# Reshaping a minibinder against ribosome-recycling factor

A phenylalanine on a loop is the landmark of this site on ribosome-recycling factor from Synechococcus sp. Its partner here is a 64-residue helical minibinder. All structures and outcomes below are computed predictions, with no affinity measurements behind them.

Target sequence: MELAEIEELMNKAVQATQRSFNTVRTGRANSSLLDRIQVEYYGVPTPLKALASLTTPDSSTLLIQPFDPSTLAAIERAIVASDLGLTPSNDGKVVRLTIPPLTEERRKELSKQVAKLAEEGRVSIRNIRRDGIDSVRKREKNGELSEDESKSLQDDIQKLTDRYIKKIDELLAEKEKELTTL

Starting binder: QKRLSESDIEEIIKFREALARQLRNVFRHAYNGKISEEEFEEVIIAMFEIMAKFIERIERRQRQ

Predicted structure:
């Protein structure tokens, strides 16, 4: 197992952690809330993001600006029919969604969930380190690496591990900030 | 023979006109900085996928 392969695996573990964080909804307006919304467009279920510009003018508001004004009513209907539980406001030009704030109880629950997901990411990175170190030790034992080469690679694997654990910690800090800033 | 009906042709023309408006307005948003380069690329890819699905729907109707 080469050092570049180990780094790629660690990077994938960080990306997986980020994706798991994205499944944790906050009380903040985020266009990703609308990722699953499909709008009827000429008989074709069409992602909302293909039909409208999605922006967050403030932390509690999603603004949906259709590229073609003729789709405004279809967009509103699709949001009403969805599981979001949000009432769209339609002014004839744009659709607005107001995101209700999190309760303190719900915020604490989500914070625990996020912390658990971060720990799962760190465990994944540590498992990759273990596999990498085991591979290097096997290569040394087989005569493919000198003792000095083996030690140098193990040190490099540990440096990668520390760097990617720090990336997980940074992702967690950012997500915790999202949970507290409404 | 698998010829398009007059109503199929009319629907295709309306779809083409709607898609042209959509594309023009997406370019305008991108030019004005209202959507990112990444968002623009994603929208364009989605529009090609919509075209493919629309054509498939018309073709399925012919089999009836």
């Amino acid at each position: 197992m080469e050092l570049a392969e180990i780094e790629e695996l660690m990077n994938k573990a960080v990306q997986a952690t980020q994706r798991s964080f994205n499944t944790v909804r906050t009380g903040r307006a985020n266009s990703s809330l609308l990722d699953r919304i499909q709008v009827e467009y000429y008989g074709v279920p069409t992602p909302l993001k293909a039909l409208a510009s999605l922006t967050t003018p403030d932390s509690s508001t999603l603004l949906i600006q259709p590229f073609d004004p003729s789709t405004l009513a279809a967009i509103e209907r699709a949001i009403v029919a969805s599981d979001l539980g949000l009432t769209p406001s339609n002014d004839g030009k744009v659709v607005r969604l107001t995101i209700p704030p999190l309760t303190e109880e719900r915020r604490k629950e989500l914070s625990k969930q996020v912390a658990k997901l971060a720990e799962e990411g760190r465990v994944s990175i540590r498992n990759i380190r273990r596999d990498g170190i085991d591979s290097v030790r096997k290569r040394e034992k087989n005569g493919e690496l000198s003792e000095d080469e083996s030690k140098s690679l193990q040190d490099d694997i540990q440096k990668l591990t520390d760097r990617y654990i720090k990336k997980i910690d940074e992702l967690l800090a950012e997500k915790e900030k999202e949970l507290t800033t409404l | 023979q698998k010829r398009l009906s007059e109503s199929d042709i009319e629907e295709i023309i309306k779809f083409r006109e709607a898609l042209a408006r959509q594309l023009r307005n997406v370019f305008r948003h991108a030019y004005n900085g209202k959507i990112s380069e990444e968002e623009f690329e994603e929208v364009i890819i989605a529009m090609f996928e919509i075209m493919a699905k629309f054509i498939e729907r018309i073709e399925r109707r012919q089999r009836q």

That phenylalanine, target F67, initially meets Q22, N25, V26 and H29 on binder helix 1 and V43 on helix 2. Helix 1 also covers target Y41 and Y42, while helix 2 follows the target from G43 to A50. Each mutant is built from, and compared with, the incumbent: the best design so far.

## 1. E42D

Binder E42, on helix 2, only grazes target K49. Shortening it to aspartate leaves the modelled interaction about the same, and the incumbent stays. D42 has no lasting target contact, while binder R21 gains a hydrogen bond to target S70. The glutamate probably contributes little in this design.

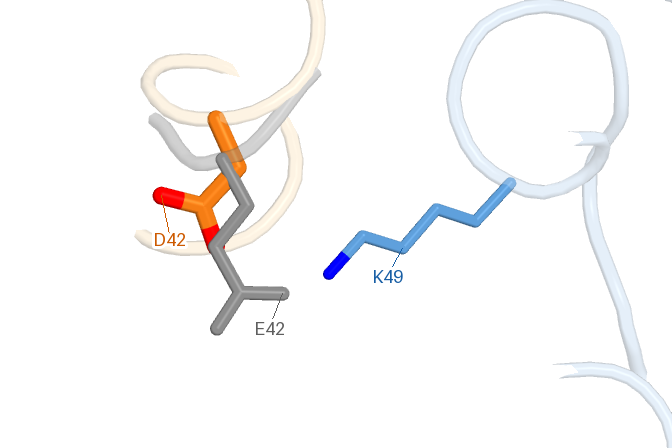
E42D beside target K49, with the old side chain gray, the new one orange and the target blue. Each close-up shows one of several predicted models, with close polar atoms joined by dashes; the text goes by what most predictions agree on, which may be fewer bonds.

## 2. L19K

Lysine replaces binder L19, a helix 1 residue in marginal contact with target Y41. The modelled interaction gets much weaker, and the mutant is dropped. It cannot be placed reliably on the target. The leucine may support the binder's own hydrophobic packing, where a charge would be costly.

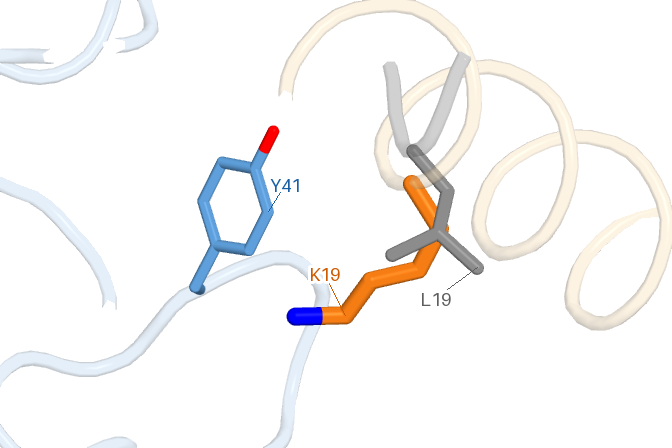
L19K with target Y41.

## 3. I35P

In the binder's loop, I35 brushes target S53 and is changed to proline. This is expected to hurt badly, so isoleucine stays. No convincing bound arrangement emerges. Proline restricts the backbone and might distort the turn that positions the helices.

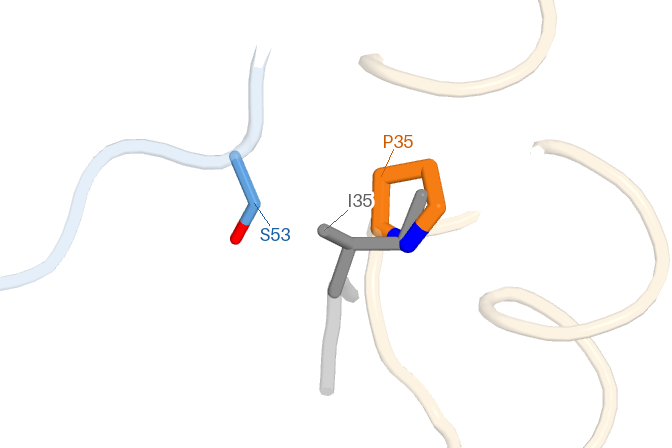
I35P near target S53.

## 4. K14F and V26W

Both replacements lie on helix 1, where K14 skims target Y42 and V26 rests against target F67. The pair is expected to reduce affinity sharply and is discarded. The binder's placement becomes uncertain. Tryptophan may be too large for the space beside target F67, though its effect cannot be separated from that of K14F.

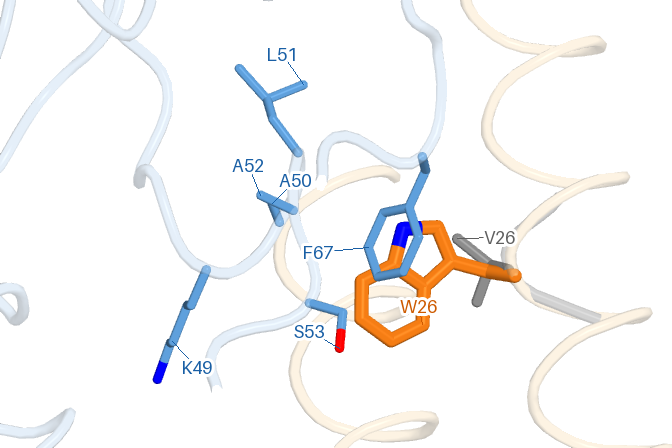
V26W laid onto the earlier design's pose, with target K49, A50, L51, A52, S53 and F67.

## 5. F15I

Binder F15, on helix 1, lies against target Y41 and Y42. With isoleucine there, the modelled interaction gets weaker, and phenylalanine is retained. The mutant has no dependable docking geometry. A flat ring plausibly covers the tyrosines better than a smaller, branched side chain.

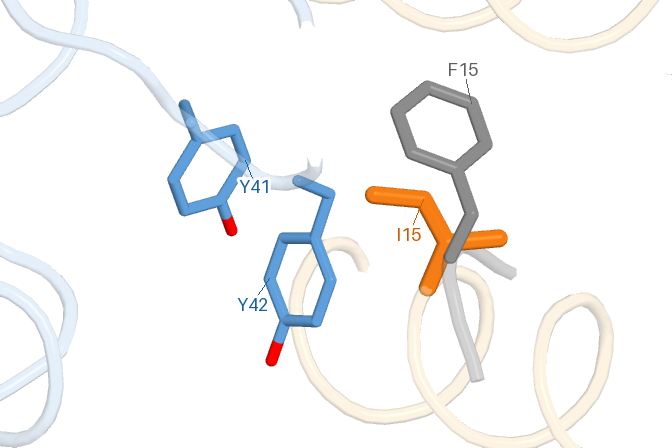
F15I with target Y41 and Y42.

## 6. I50T

Threonine replaces binder I50, which contacts target T46 from helix 2. The modelled interaction gets stronger, making this mutant the incumbent. T50 nestles against target V44 and T46 and forms a hydrogen bond with the latter. Threonine seems to suit this partly polar strand, offering a methyl group for packing and a hydroxyl for bonding.

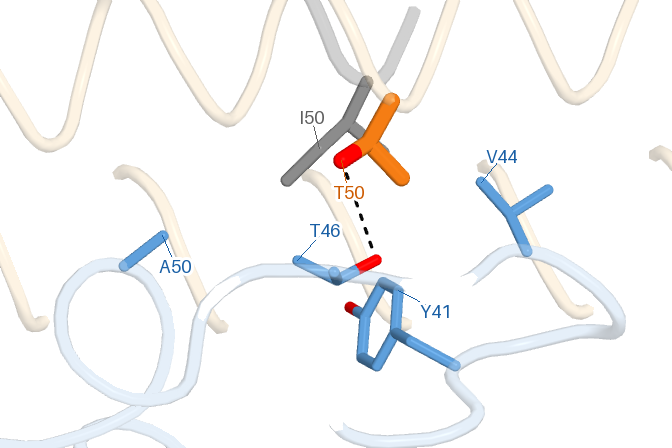
I50T among target Y41, V44, T46 and A50.

## 7. N25I

On helix 1, N25 touches target F67 and hydrogen-bonds to its backbone. Switching to isoleucine is expected to reduce affinity, so the incumbent stands. I25 still touches the phenylalanine but cannot make the bond. The cost may come from putting a branched, nonpolar group beside a backbone that needs a polar partner or water.

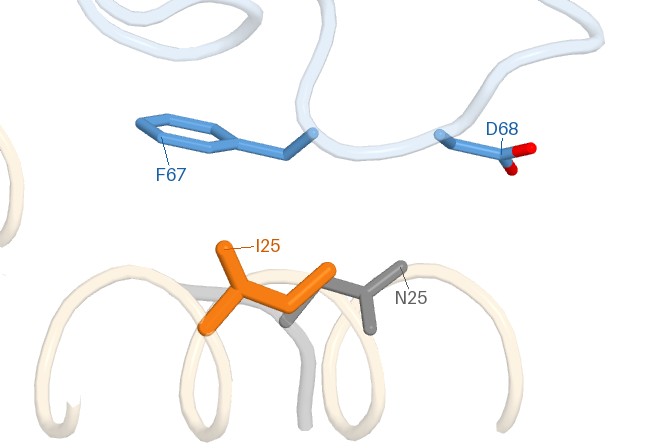
N25I beside target F67 and D68.

## 8. T50Y

Binder T50, which contacts target V44 and hydrogen-bonds to target T46, becomes tyrosine. The modelled interaction gets far weaker, and threonine stays. No trustworthy complex is available to inspect, but the large ring may be an awkward fit where helix 2 approaches the strand.

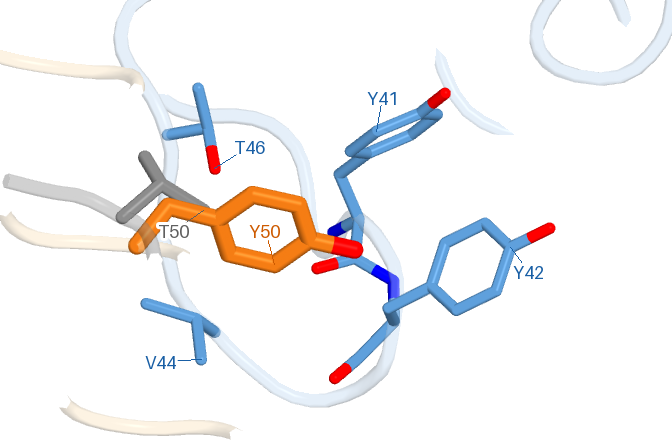
T50Y with target Y41, Y42, V44 and T46.

## 9. A46L and M47L

Leucines replace helix 2 neighbours A46, which touches target P47, and M47, which has no persistent target contact. Together they are expected to enhance affinity, and both enter the incumbent.

Binder L46 spans target P47, K49 and A50, and binder L47 also reaches target A50. Meanwhile, binder Q22 loses its hydrogen bond to the target A50 backbone and its contact with target L51, and binder T50 loses its hydrogen bond to target T46. Broader hydrophobic coverage apparently outweighs these losses, although neither leucine can be credited alone.

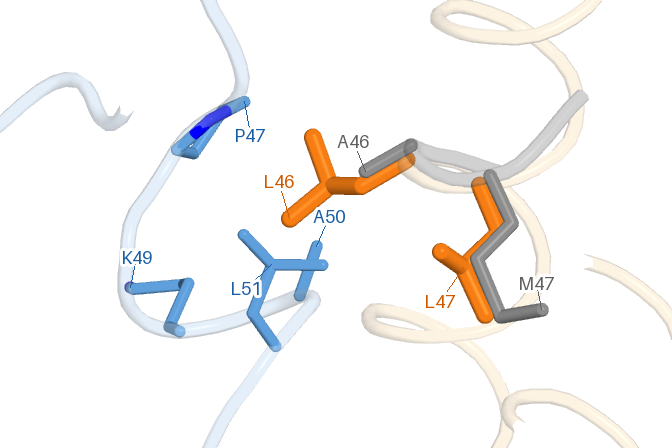
A46L and M47L with target P47, K49, A50 and L51.

## 10. E42D and L47F

On helix 2, E42 now forms a salt bridge with target K49, and L47 sits against target A50. Changing them to aspartate and phenylalanine is expected to hurt greatly, and neither is kept.

Neither new residue holds a target contact, though binder Q22 picks up target L51 and F67. E42D was neutral earlier, when there was no salt bridge to lose. Aspartate may now be too short, the ring may fit poorly, or both.

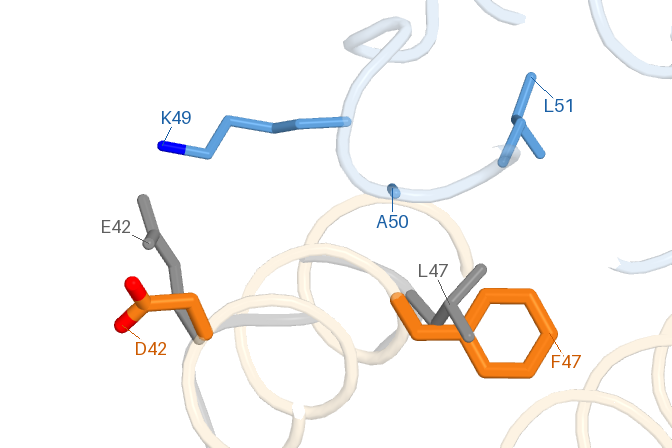
L47F and E42D near target K49, A50 and L51.

## 11. V43N

Binder V43, on helix 2, meets target A50 and F67. Asparagine makes the modelled interaction weaker and is not adopted. N43 still touches target A50 and hydrogen-bonds to the backbone of target K49 and A50, but it loses target F67. The new bonds probably fail to repay the cost of burying an amide and leaving the ring.

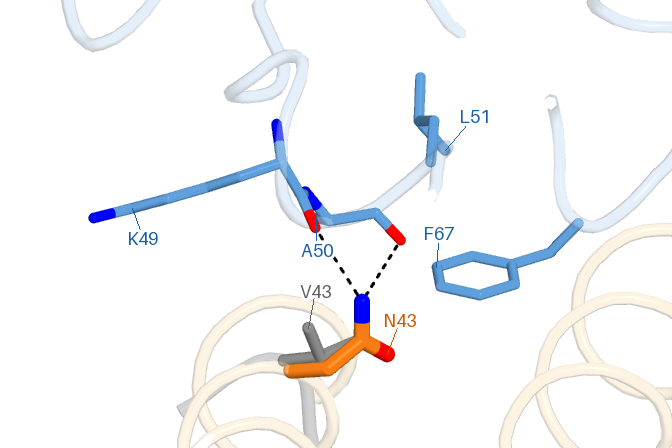
V43N among target K49, A50, L51 and F67.

## 12. N25G and R57M

Glycine replaces N25 on helix 1, which touches target F67 and bonds to its backbone. Methionine replaces R57 on helix 2, which touches target G43 and hydrogen-bonds to the target Y42 backbone. The combination is expected to help and becomes the incumbent.

Both hydrogen bonds disappear: G25 only grazes target F67, while M57 stays against target G43. However, binder Q22 gains contact with target Y41 and L51, and binder H29 hydrogen-bonds to target S53. Helix 1 may be settling into a better position, but which replacement is responsible remains unresolved.

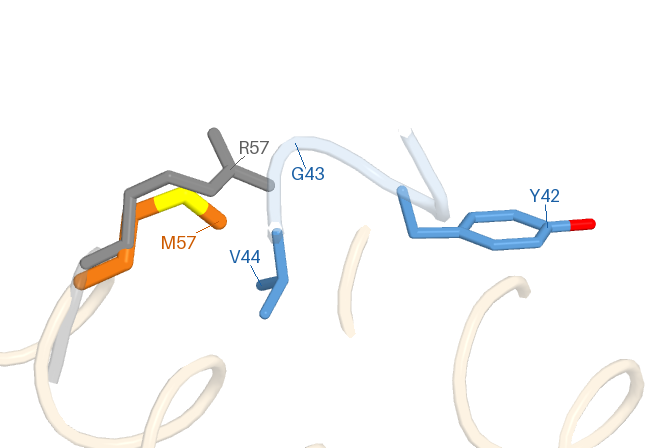
R57M beside target Y42, G43 and V44.

## 13. H29F and V43A

On helix 1, H29 bonds to target S53 and contacts target Q65 and F67; on helix 2, V43 meets target A50 and F67. Predicted affinity hardly moves with phenylalanine and alanine in their places, so the incumbent remains.

F29 touches the same residues without the hydrogen bond, A43 keeps only target F67, and binder I35 loses target S53. Preserved contact with target F67 may be enough, or opposing effects may cancel.

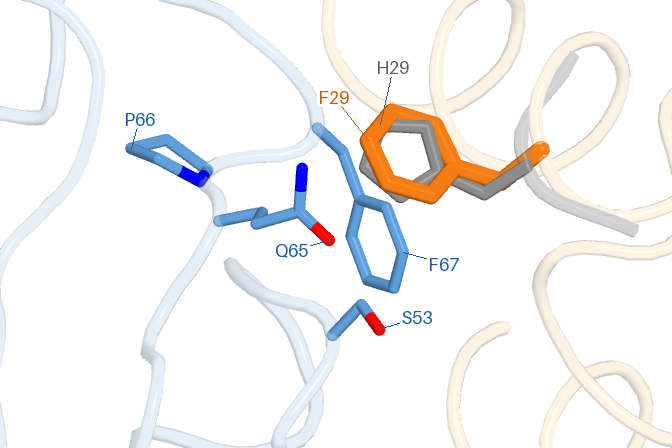
H29F with target S53, Q65, P66 and F67.

## 14. K34R and F54K

Binder K34 reaches target Q65 from the loop, and F54 leans on target V44 from helix 2. With arginine and lysine, respectively, the modelled interaction is essentially unchanged, and neither is carried forward.

R34 lightly brushes target S53, T55 and Q65. K54 keeps target V44 and adds a hydrogen bond to the target Y42 backbone. Lysine's hydrocarbon stem may partly stand in for the ring.

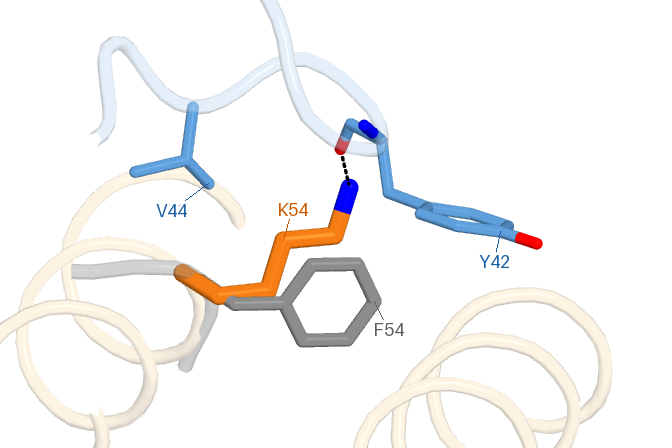
F54K near target Y42 and V44.

## 15. A18I and H29G

Isoleucine replaces binder A18, which touches target Y42 and hydrogen-bonds through its backbone to target Y41. Further along helix 1, glycine replaces H29, the partner of target S53, Q65 and F67. A large reduction in affinity is expected, and the mutant is set aside.

I18 contacts both tyrosines but loses the bond, and G29 makes no stable contact. Binder Q22 trades target D68 for a bond to the target A50 backbone, binder E42 gains packing against target K49, and binder M57 leaves target G43. Disturbing helix 1 in separate places likely explains the loss.

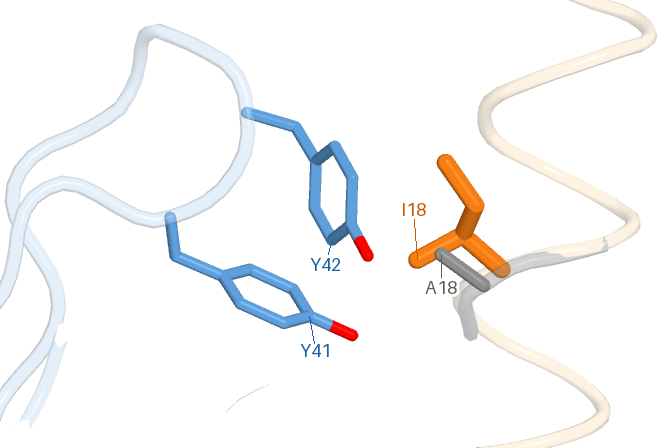
A18I with target Y41 and Y42.

## 16. F15Y and T50Y

Tyrosines replace binder F15, against target Y41 and Y42, and binder T50, against target V44 and T46. The modelled interaction gets weaker, leaving the incumbent in place.

Both new rings keep those contacts, and binder Y50 adds target P47. Yet binder L46 loses that proline, and binder A18 loses its bond to target Y41. Bulk at binder position 50 may displace its neighbours, consistent with mutant 8, although F15Y could also contribute.

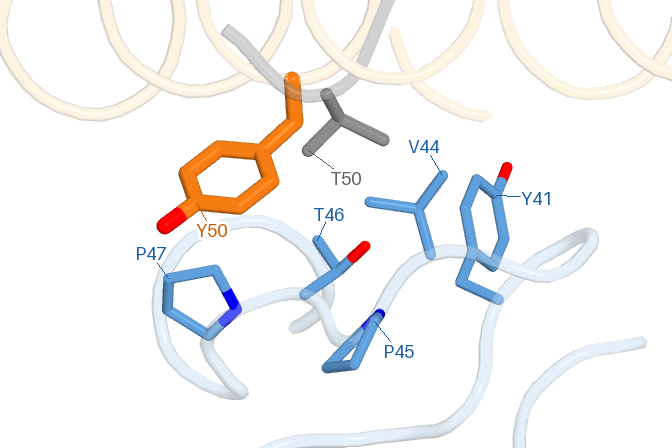
T50Y among target Y41, V44, P45, T46 and P47.

## 17. A18I

Binder A18, touching target Y42 and backbone-bonded to target Y41, now changes to isoleucine alone. The replacement is expected to hurt and is rejected.

I18 again contacts both tyrosines without the bond. Binder Q22 loses target D68, while binder R21 gains a hydrogen bond to target S70. The larger side chain probably holds the helix away from target Y41. The milder loss than in mutant 15 suggests that H29G added to the damage there.

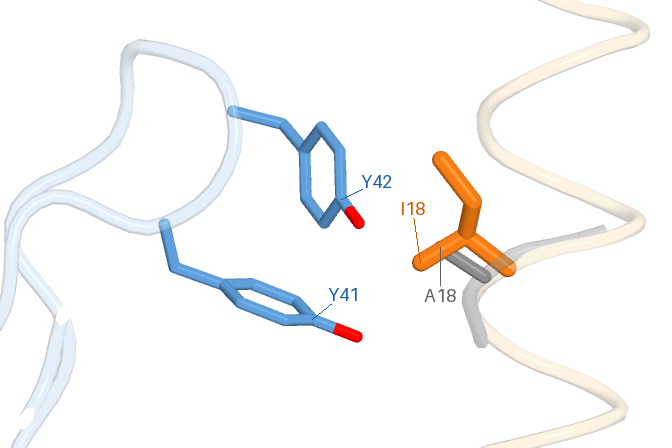
A18I beside target Y41 and Y42.

## The resulting design

Mutant 12 is the best overall, carrying N25G, A46L, M47L, I50T and R57M. Its modelled interaction is much stronger than the starting design's, and its interface is predicted with confidence.

Final sequence: QKRLSESDIEEIIKFREALARQLRGVFRHAYNGKISEEEFEEVIILLFETMAKFIEMIERRQRQ

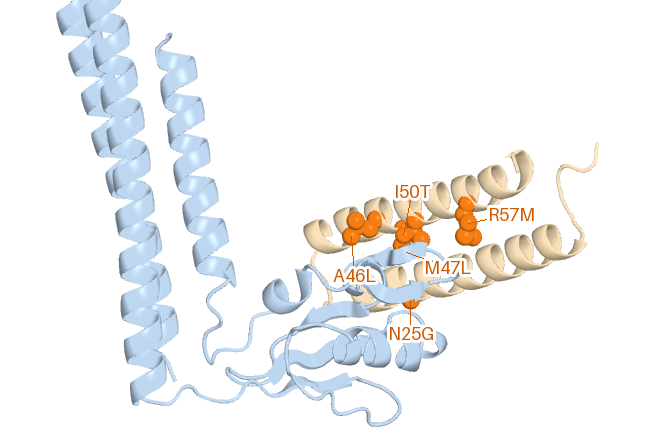
The final complex, with the target pale blue, the binder pale orange and side chains that differ from the start as orange spheres.

## What this target wants

At target Y41 and Y42, the predictions favor aromatic F15 and small A18 on the binder, with the alanine's backbone hydrogen bond intact. Around target F67, they favor compact nonpolar residues at binder positions 26 and 43, I35 in the loop, and a ring at position 29.

Along target G43 to A50, the favored binder has threonine at 50 and the leucine pair at 46 and 47. Binder M57 and G25 are supported only as a pair. Salt bridges from binder R21 to target D68 and binder E42 to target K49 complete the modelled interface, while binder positions 34 and 54 appear more tolerant.

The predictions argue against lysine at binder position 19, proline at 35, isoleucine at 15, 18 or 25, asparagine at 43 and tyrosine at 50. Large rings at 26 or 47 and glycine at 29 are also suspect, though seen only alongside other replacements. Overall, they favor side chains sized to fit this surface, and an added hydrogen bond does not by itself ensure higher predicted affinity.